# Designing a minibinder for a Uma2 family endonuclease

The target is a Uma2 family endonuclease from a Saprospiraceae bacterium, possibly just one domain of it: MLIAEKKITVEEFRQMEFEGEDAYHELINGEIVKESGPTPLHQKVSFLLSLSMGNFIVEKNLGNLFTAPVDVFLHENIHVLPDLVFVSNANKGIIDYKEGIMGVPELVVEIISPSSIYKDRVLKNNDYEAAGVHEYWLVDPKNQSVEVYENVDKAFQLLAFSAEAGKVHSKVLEGFELDITTIFQPA

The starting design is an 89-residue minibinder: MEFLKEFKGPNGFVVEFYKIVDHILVDFVNHDEDFPYYESYFISKKSKKKIKKALKILRALGFKAEINEDDPSEIIVEYDGDVKTIKLP

Structure prediction before any mutation:
């Protein structure tokens, strides 16, 4: 754990230039984290999930769904690029269509790759929890699993889980249910 | 998620076991600055291939790890005299 080092602010981070133009960088609790580019498996799962969620969101007129890359600024020391971000109609004021999501979205999805396991399960989980993100979906193509956490008083609690087969549901997207085989094992 | 057991293995490795609904989550963690390692497996008694992979990694790290001869729904894990039997859902 990096302790006692100065936390980089979003303002400072936006002034930086990075080598490796085929890679993205995030600011997680004041620390710069380099991202590898996504695999086709990651992108296929992301697309199928966004199709299912997106259709439900549009049909019910619940708000706006954004797919990566989309800049989310949760706090002065936190700038992330989640795989999917949902912002409700009531919260649409945080959407700056030019600059990014300037605040706390209701639902965030991270799709795990081998290089991101610790980042997604620990680092971002802690930041989303503390920031007050209402619901966090952790999607794992390797394990074919989906964990859904709801935020109760700044503590994520498991709302739903399935691995290999089964369904999960959302409270933020009330009535939405996902058969996990549709994103991992499409026909 | 219910914590079941943590083992502090060699060279900074930590292996953690959790129960989550109808699976066991096995986390292999090393925060080494030069060679970080993070792997997770969700296993149940139906997960024969994943069980074999998890046991292989445990044995490579110097653990004794095996399926219980008397109850194939259990795995027995031992490191440095510390032993835990894990019931697979």
């Amino acid at each position: 754990m990096l302790i006692a080092e100065k936390k980089i602010t979003v303002e400072e981070f936006r002034q930086m230039e990075f080598e490796g133009e085929d890679a993205y960088h995030e600011l997680i609790n004041g620390e710069i984290v380099k991202e590898s580019g996504p695999t086709p498996l990651h992108q296929k799962v992301s697309f199928l999930l966004s199709l299912s969620m997106g259709n439900f969101i549009v049909e019910k007129n619940l708000g706006n769904l954004f797919t990566a890359p989309v800049d989310v600024f949760l706090h002065e020391n936190i700038h992330v690029l989640p795989d999917l971000v949902f912002v409700s109609n009531a919260n649409k004021g945080i959407i700056d269509y030019k600059e990014g999501i300037m605040g706390v979205p209701e639902l965030v999805v991270e799709i795990i790759s081998p290089s991101s396991i610790y980042k997604d399960r620990v680092l971002k989980n802690n930041d989303y929890e503390a920031a007050g993100v209402h619901e966090y979906w952790l999607v794992d193509p390797k394990n074919q699993s989906v964990e859904v956490y709801e935020n109760v008083d700044k503590a994520f609690q498991l709302l739903a889980f399935s691995a290999e087969a089964g369904k999960v549901h959302s409270k933020v997207l009330e009535g939405f249910e996902l058969d996990i085989t549709t994103i991992f094992q499409p026909a | 998620m219910e914590f079941l057991k943590e083992f502090k293995g060699p060279n900074g490795f930590v292996v953690e076991f959790y129960k989550i609904v109808d699976h066991i989550l096995v986390d292999f963690v090393n925060h080494d600055e030069d060679f970080p390692y993070y792997e997770s497996y969700f296993i149940s008694k139906k997960s024969k291939k994943k069980i074999k992979k998890a046991l292989k990694i445990l044995r490579a790290l110097g653990f004794k790890a095996e399926i219980n001869e008397d109850d194939p729904s259990e795995i027995i894990v031992e490191y440095d005299g510390d032993v835990k039997t894990i019931k697979l859902p």

The site on the target includes a helical patch (Ile117, Tyr118, Arg121, Val122), strand residues (Ser145, Glu147, Tyr149, Leu158, Phe161, Ala163) and loop residues (Lys142, Asn143, Glu164). All structures and binding effects here are computed, and none has been tested experimentally. Substitutions always refer to the binder.

## E39K

The binder's Glu39, on strand 4, forms a salt bridge with target Lys142. What does reversing its charge do?

Prediction: The variant ranks worse than the start, and no reliable binding pose emerges. Two facing lysines probably turn attraction into repulsion.

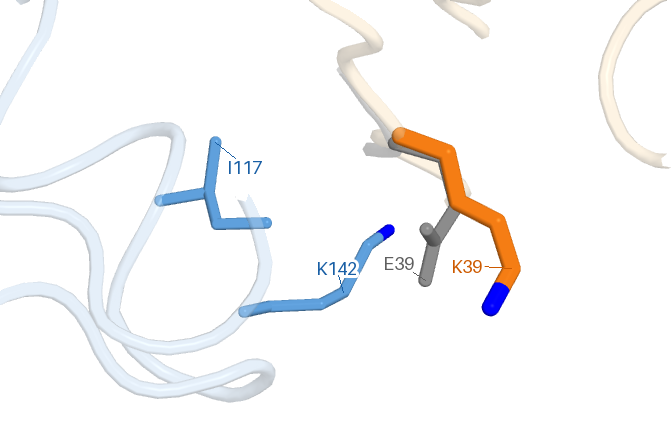
E39K near target Ile117 and Lys142, with the old side chain gray, the new one orange and target residues blue. Dashes in these pictures mark polar contacts in a single prediction; the text goes by what most predictions agree on, which may be fewer bonds.

## I20L/E39R

The binder's Ile20, on strand 2, rests against target Glu147, Leu158 and Phe161, while Glu39 pairs with Lys142. How do leucine and arginine fare in their places?

Prediction: The pair is predicted to be very damaging, leaving the pose uncertain. Arginine may repel Lys142, but the two effects cannot be separated here.

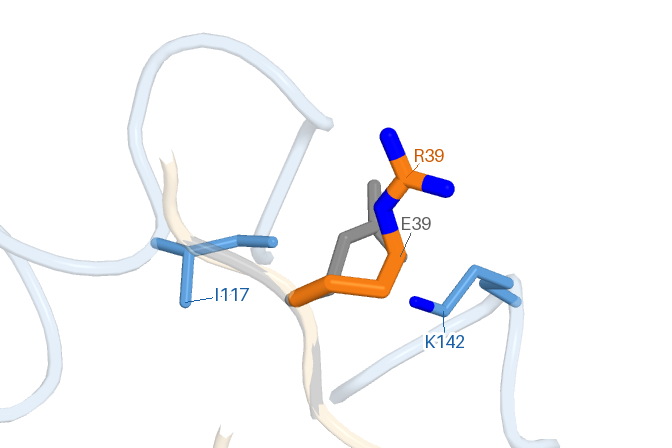
E39R near target Ile117 and Lys142, with the variant superimposed on the earlier pose.

## F42W

On binder strand 4, Phe42 lies against target Arg121, Asn143, Ser145, Glu147 and Phe161, and its backbone hydrogen-bonds to Asn143. Does tryptophan suit this spot?

Prediction: It ranks far worse, with no dependable pose. The double ring is probably too bulky for the space.

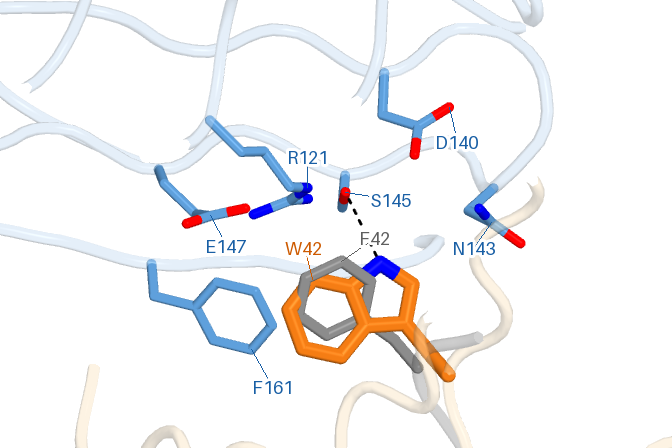
F42W among target Arg121, Asn143, Ser145, Glu147 and Phe161.

## S40T

The binder's Ser40, also on strand 4, makes backbone hydrogen bonds to target Lys142 and Asn143. What does threonine's extra methyl group change?

Prediction: S40T is predicted to be helpful and is carried forward. Thr40 keeps both bonds and adds packing against target Arg121. That contact, along with threonine's preference for strands, may explain the gain.

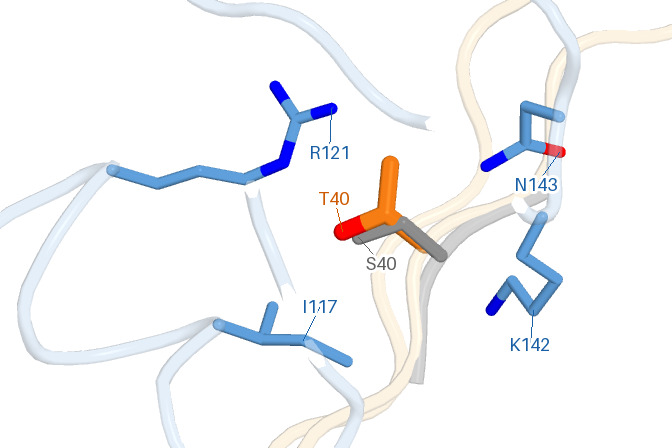
S40T near target Arg121, Lys142 and Asn143.

## M1S/Y38D

The binder's N-terminal Met1 grazes target Tyr149, and Tyr38, on strand 4, sits against Ile117 and Tyr118. What happens when both become small and polar?

Prediction: This variant ranks worse than the best design so far, and the binder shifts. Ser1 hydrogen-bonds to target Arg121, Glu147 and Tyr149, while Asp38 meets Pro114 and Ser115. Binder Ile20 leaves Leu158, and His23 leaves Phe161 and Ala163. The lost packing may outweigh the new bonds, though neither substitution can be singled out.

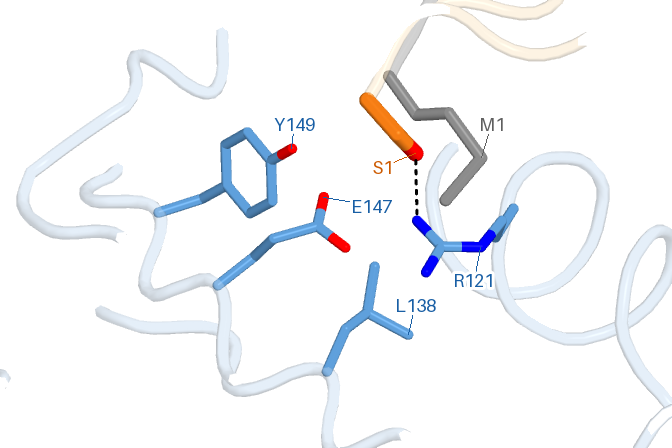
M1S near target Arg121, Glu147 and Tyr149, with the old binder superimposed on the new pose.

## E39V

Can nonpolar valine replace the binder's Glu39, the salt-bridge partner of target Lys142?

Prediction: The variant is predicted to bind more weakly. The pose moves and Val39 only brushes Lys142. Binder His23 gains a hydrogen bond to target Glu164, apparently too little to replace the charge pair.

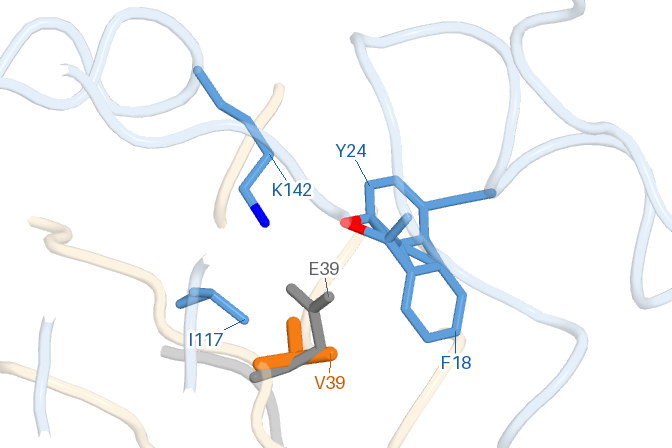
E39V near target Ile117 and Lys142, with the old binder superimposed on the new pose.

## Y38F

The binder's Tyr38 contacts target Ile117 and Tyr118. What if it loses its hydroxyl?

Prediction: Y38F is predicted to be harmful. Phe38 hardly reaches Ile117 and leaves Tyr118. Binder Pro36 and Tyr37 move against the target helix, but His31 loses Tyr118 and Thr40 loses Arg121. The ring seems to settle less snugly.

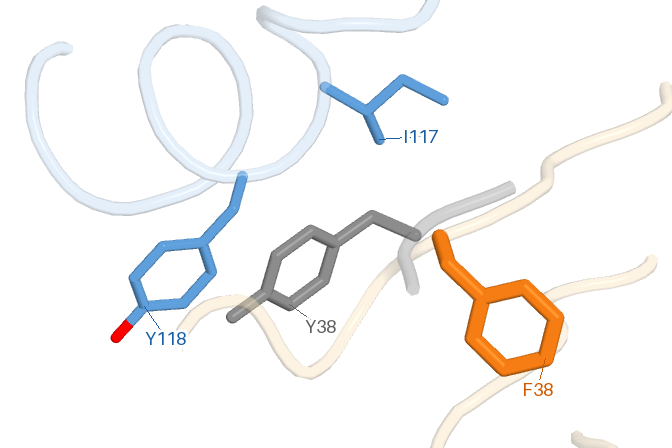
Y38F beside target Ile117 and Tyr118.

## Y38M

How does flexible methionine compare with the binder's Tyr38 against target Ile117 and Tyr118?

Prediction: Y38M ranks better and joins S40T. Met38 keeps both contacts and also reaches target Arg121 and Val122, probably because it bends along the helix as a ring cannot. Binder His31 and Pro36 gain contacts with Tyr118, although Phe42 gives up Arg121 and its backbone bond to Asn143.

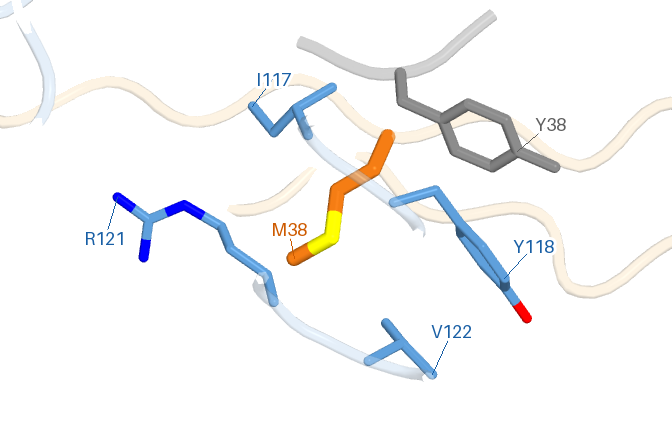
Y38M beside target Ile117, Tyr118, Arg121 and Val122.

## V14I

Val14, on binder strand 2, has no lasting contact with the target. Does isoleucine make a difference?

Prediction: The substitution is predicted to be harmless but no improvement, and it is not kept. Ile14 also stays clear of the target. A hydrogen bond from binder Thr40 to target Arg121 disappears at no evident cost.

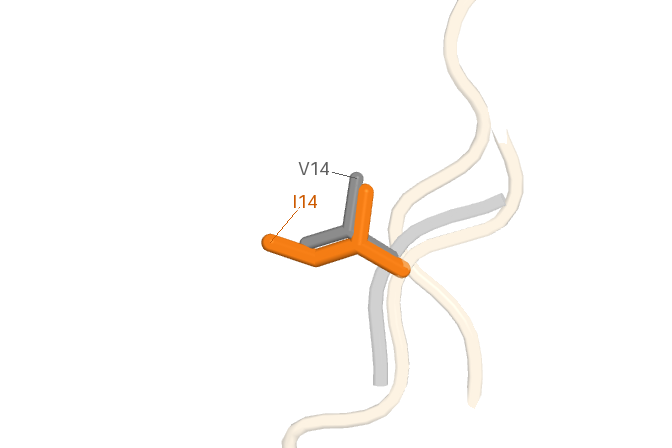
V14I, with no target residue close enough to show.

## L25K/K84Y

The binder's Leu25, on strand 3, skims target Glu147, while Lys84, on strand 7, makes no steady contact. What do lysine and tyrosine bring?

Prediction: The pair is predicted to be advantageous, and both are carried forward. Lys25 forms a salt bridge with Glu147, despite the nearby positive charge of target Arg121. Tyr84 stays off the interface. The bridge is a plausible explanation, but neither substitution is tested alone.

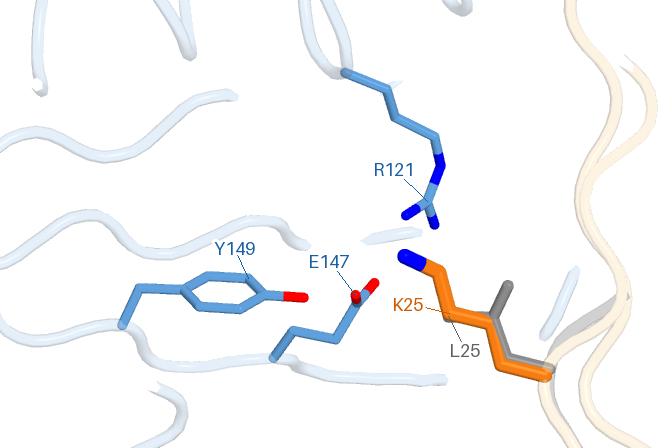
L25K near target Arg121, Glu147 and Tyr149.

## F42N

In the best design so far, Phe42 nestles against target Asn143, Ser145, Glu147 and Phe161. Does asparagine suit these mostly polar neighbors?

Prediction: Weaker binding is predicted. Asn42 hydrogen-bonds to Ser145 and, through its backbone, to Asn143. It still touches Phe161 but loses Glu147. The new bonds probably cannot make up for a large nonpolar surface.

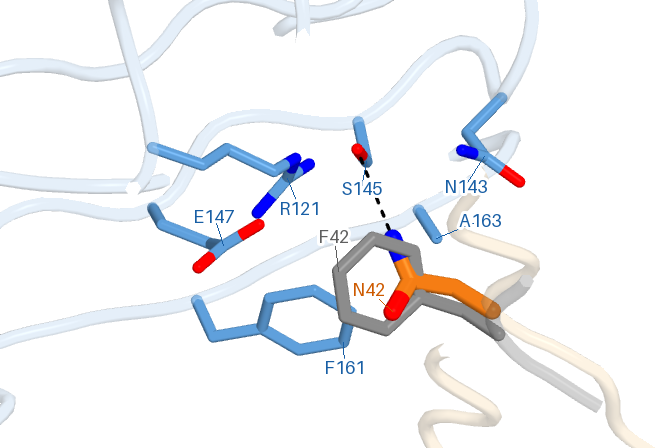
F42N near target Asn143, Ser145, Glu147 and Phe161.

## F42G

What if glycine replaces the binder's Phe42, removing the ring that contacts target Asn143, Ser145, Glu147 and Phe161?

Prediction: The variant ranks far worse and has no well-defined pose. Glycine likely leaves a gap and may also loosen the strand.

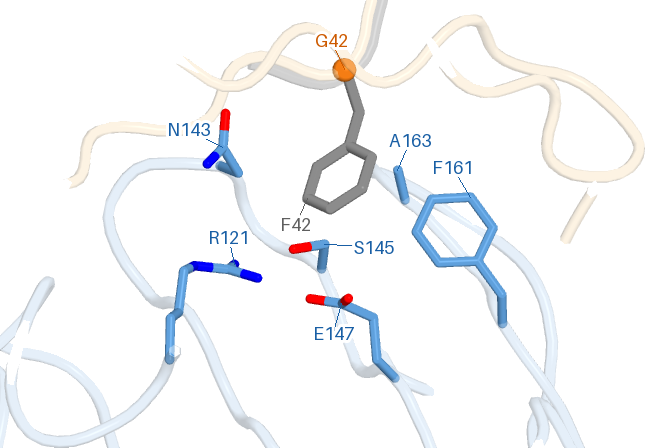
F42G near target Asn143, Ser145, Glu147 and Phe161, with the variant superimposed on the earlier pose.

## E39T

The binder's Glu39 still pairs with target Lys142. Can polar, uncharged threonine do the job?

Prediction: E39T is predicted to be damaging. Thr39 hydrogen-bonds to Lys142, and binder His31 loses contact with target Val122. As with valine, the missing negative charge is the likely cause.

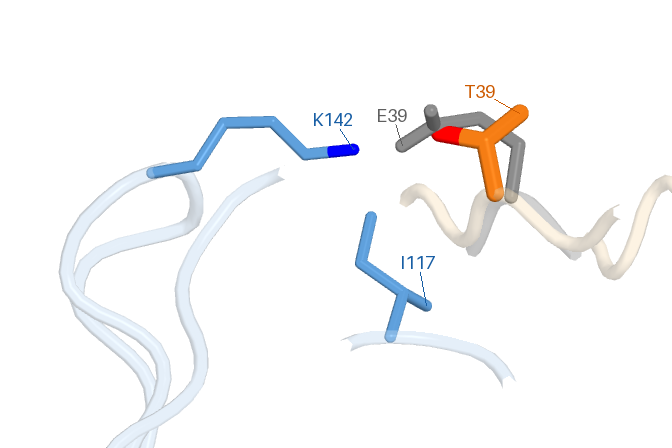
E39T near target Ile117 and Lys142.

## I20L

The binder's Ile20 now rests on target Leu158 and Phe161. How does its isomer leucine fare alone?

Prediction: It ranks worse. Leu20 keeps Phe161 but misses Leu158, and neighboring binder Val21 loses Phe161. Where the side chain branches appears to matter on this hydrophobic patch.

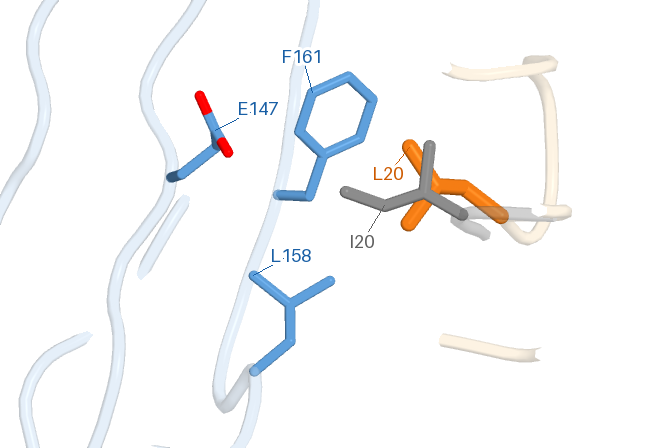
I20L near target Glu147, Leu158 and Phe161.

## H23E

His23, on binder strand 3, lies against target Phe161 and Ala163. What does glutamate do here?

Prediction: The variant is predicted to bind more weakly. Glu23 touches the same two residues, so the contacts do not explain the drop. A negative charge may be costly on this nonpolar surface close to target Glu164.

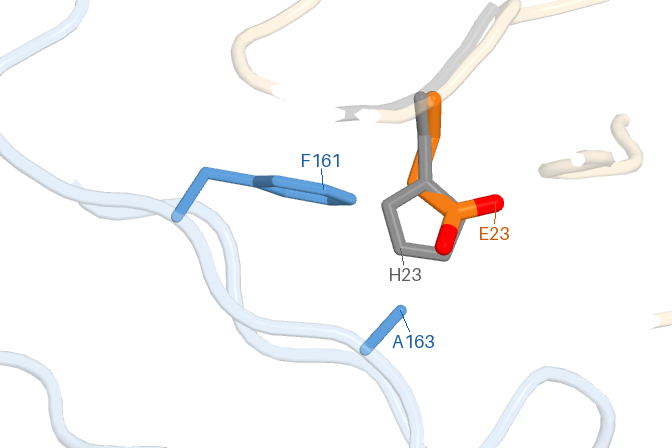
H23E beside target Phe161 and Ala163.

## F42M

Can methionine stand in for the binder's Phe42 against target Asn143, Ser145, Glu147 and Phe161?

Prediction: F42M is predicted to be tolerated, ranking about level, so Phe42 stays. Met42 keeps all these contacts except Ser145 and makes a backbone hydrogen bond to Asn143, while binder His23 gains target Glu164. Nonpolar bulk of the right size seems to matter more than aromaticity.

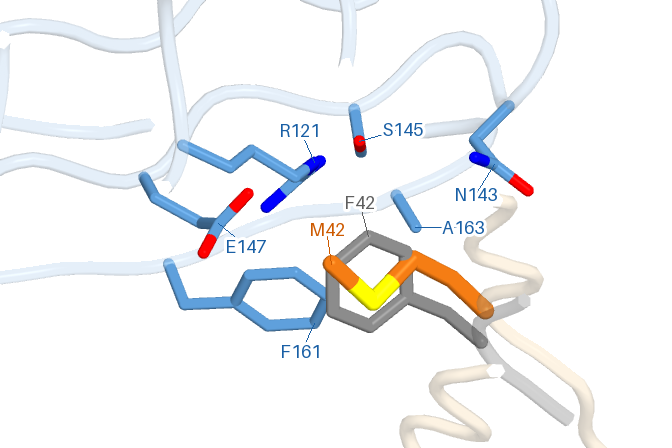
F42M near target Asn143, Ser145, Glu147 and Phe161.

## The final design

The best design overall carries L25K/Y38M/S40T/K84Y, ranks far better than the start and has a confidently modeled interface: MEFLKEFKGPNGFVVEFYKIVDHIKVDFVNHDEDFPYMETYFISKKSKKKIKKALKILRALGFKAEINEDDPSEIIVEYDGDVYTIKLP

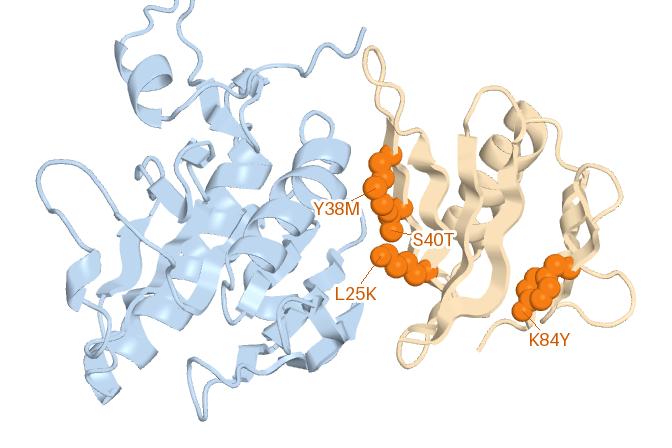
The final complex, with the target pale blue, the binder pale orange and side chains that differ from the start as orange spheres.

## What this target wants from a binder

The predictions favor an interface built around binder strand 4. Position 38 does best with flexible methionine against the target's Ile117, Tyr118 and Arg121, supported by binder His31 and Pro36. Position 39 favors negatively charged glutamate opposite Lys142. At 40, threonine combines backbone bonds to Lys142 and Asn143 with packing on Arg121. Position 42 suits phenylalanine or methionine between Asn143 and Phe161.

Around this strand, the models favor binder Ile20 and His23 on the target's Leu158, Phe161 and Ala163 patch. Lysine at 25 pairs with target Glu147, though its benefit is seen only together with K84Y. Binder Lys50, on helix 1, engages target Asn143 and Glu164 but is never varied.

The predictions argue against positive or neutral residues at 39, oversized, tiny or small polar ones at 42, phenylalanine at 38, leucine at 20 and glutamate at 23.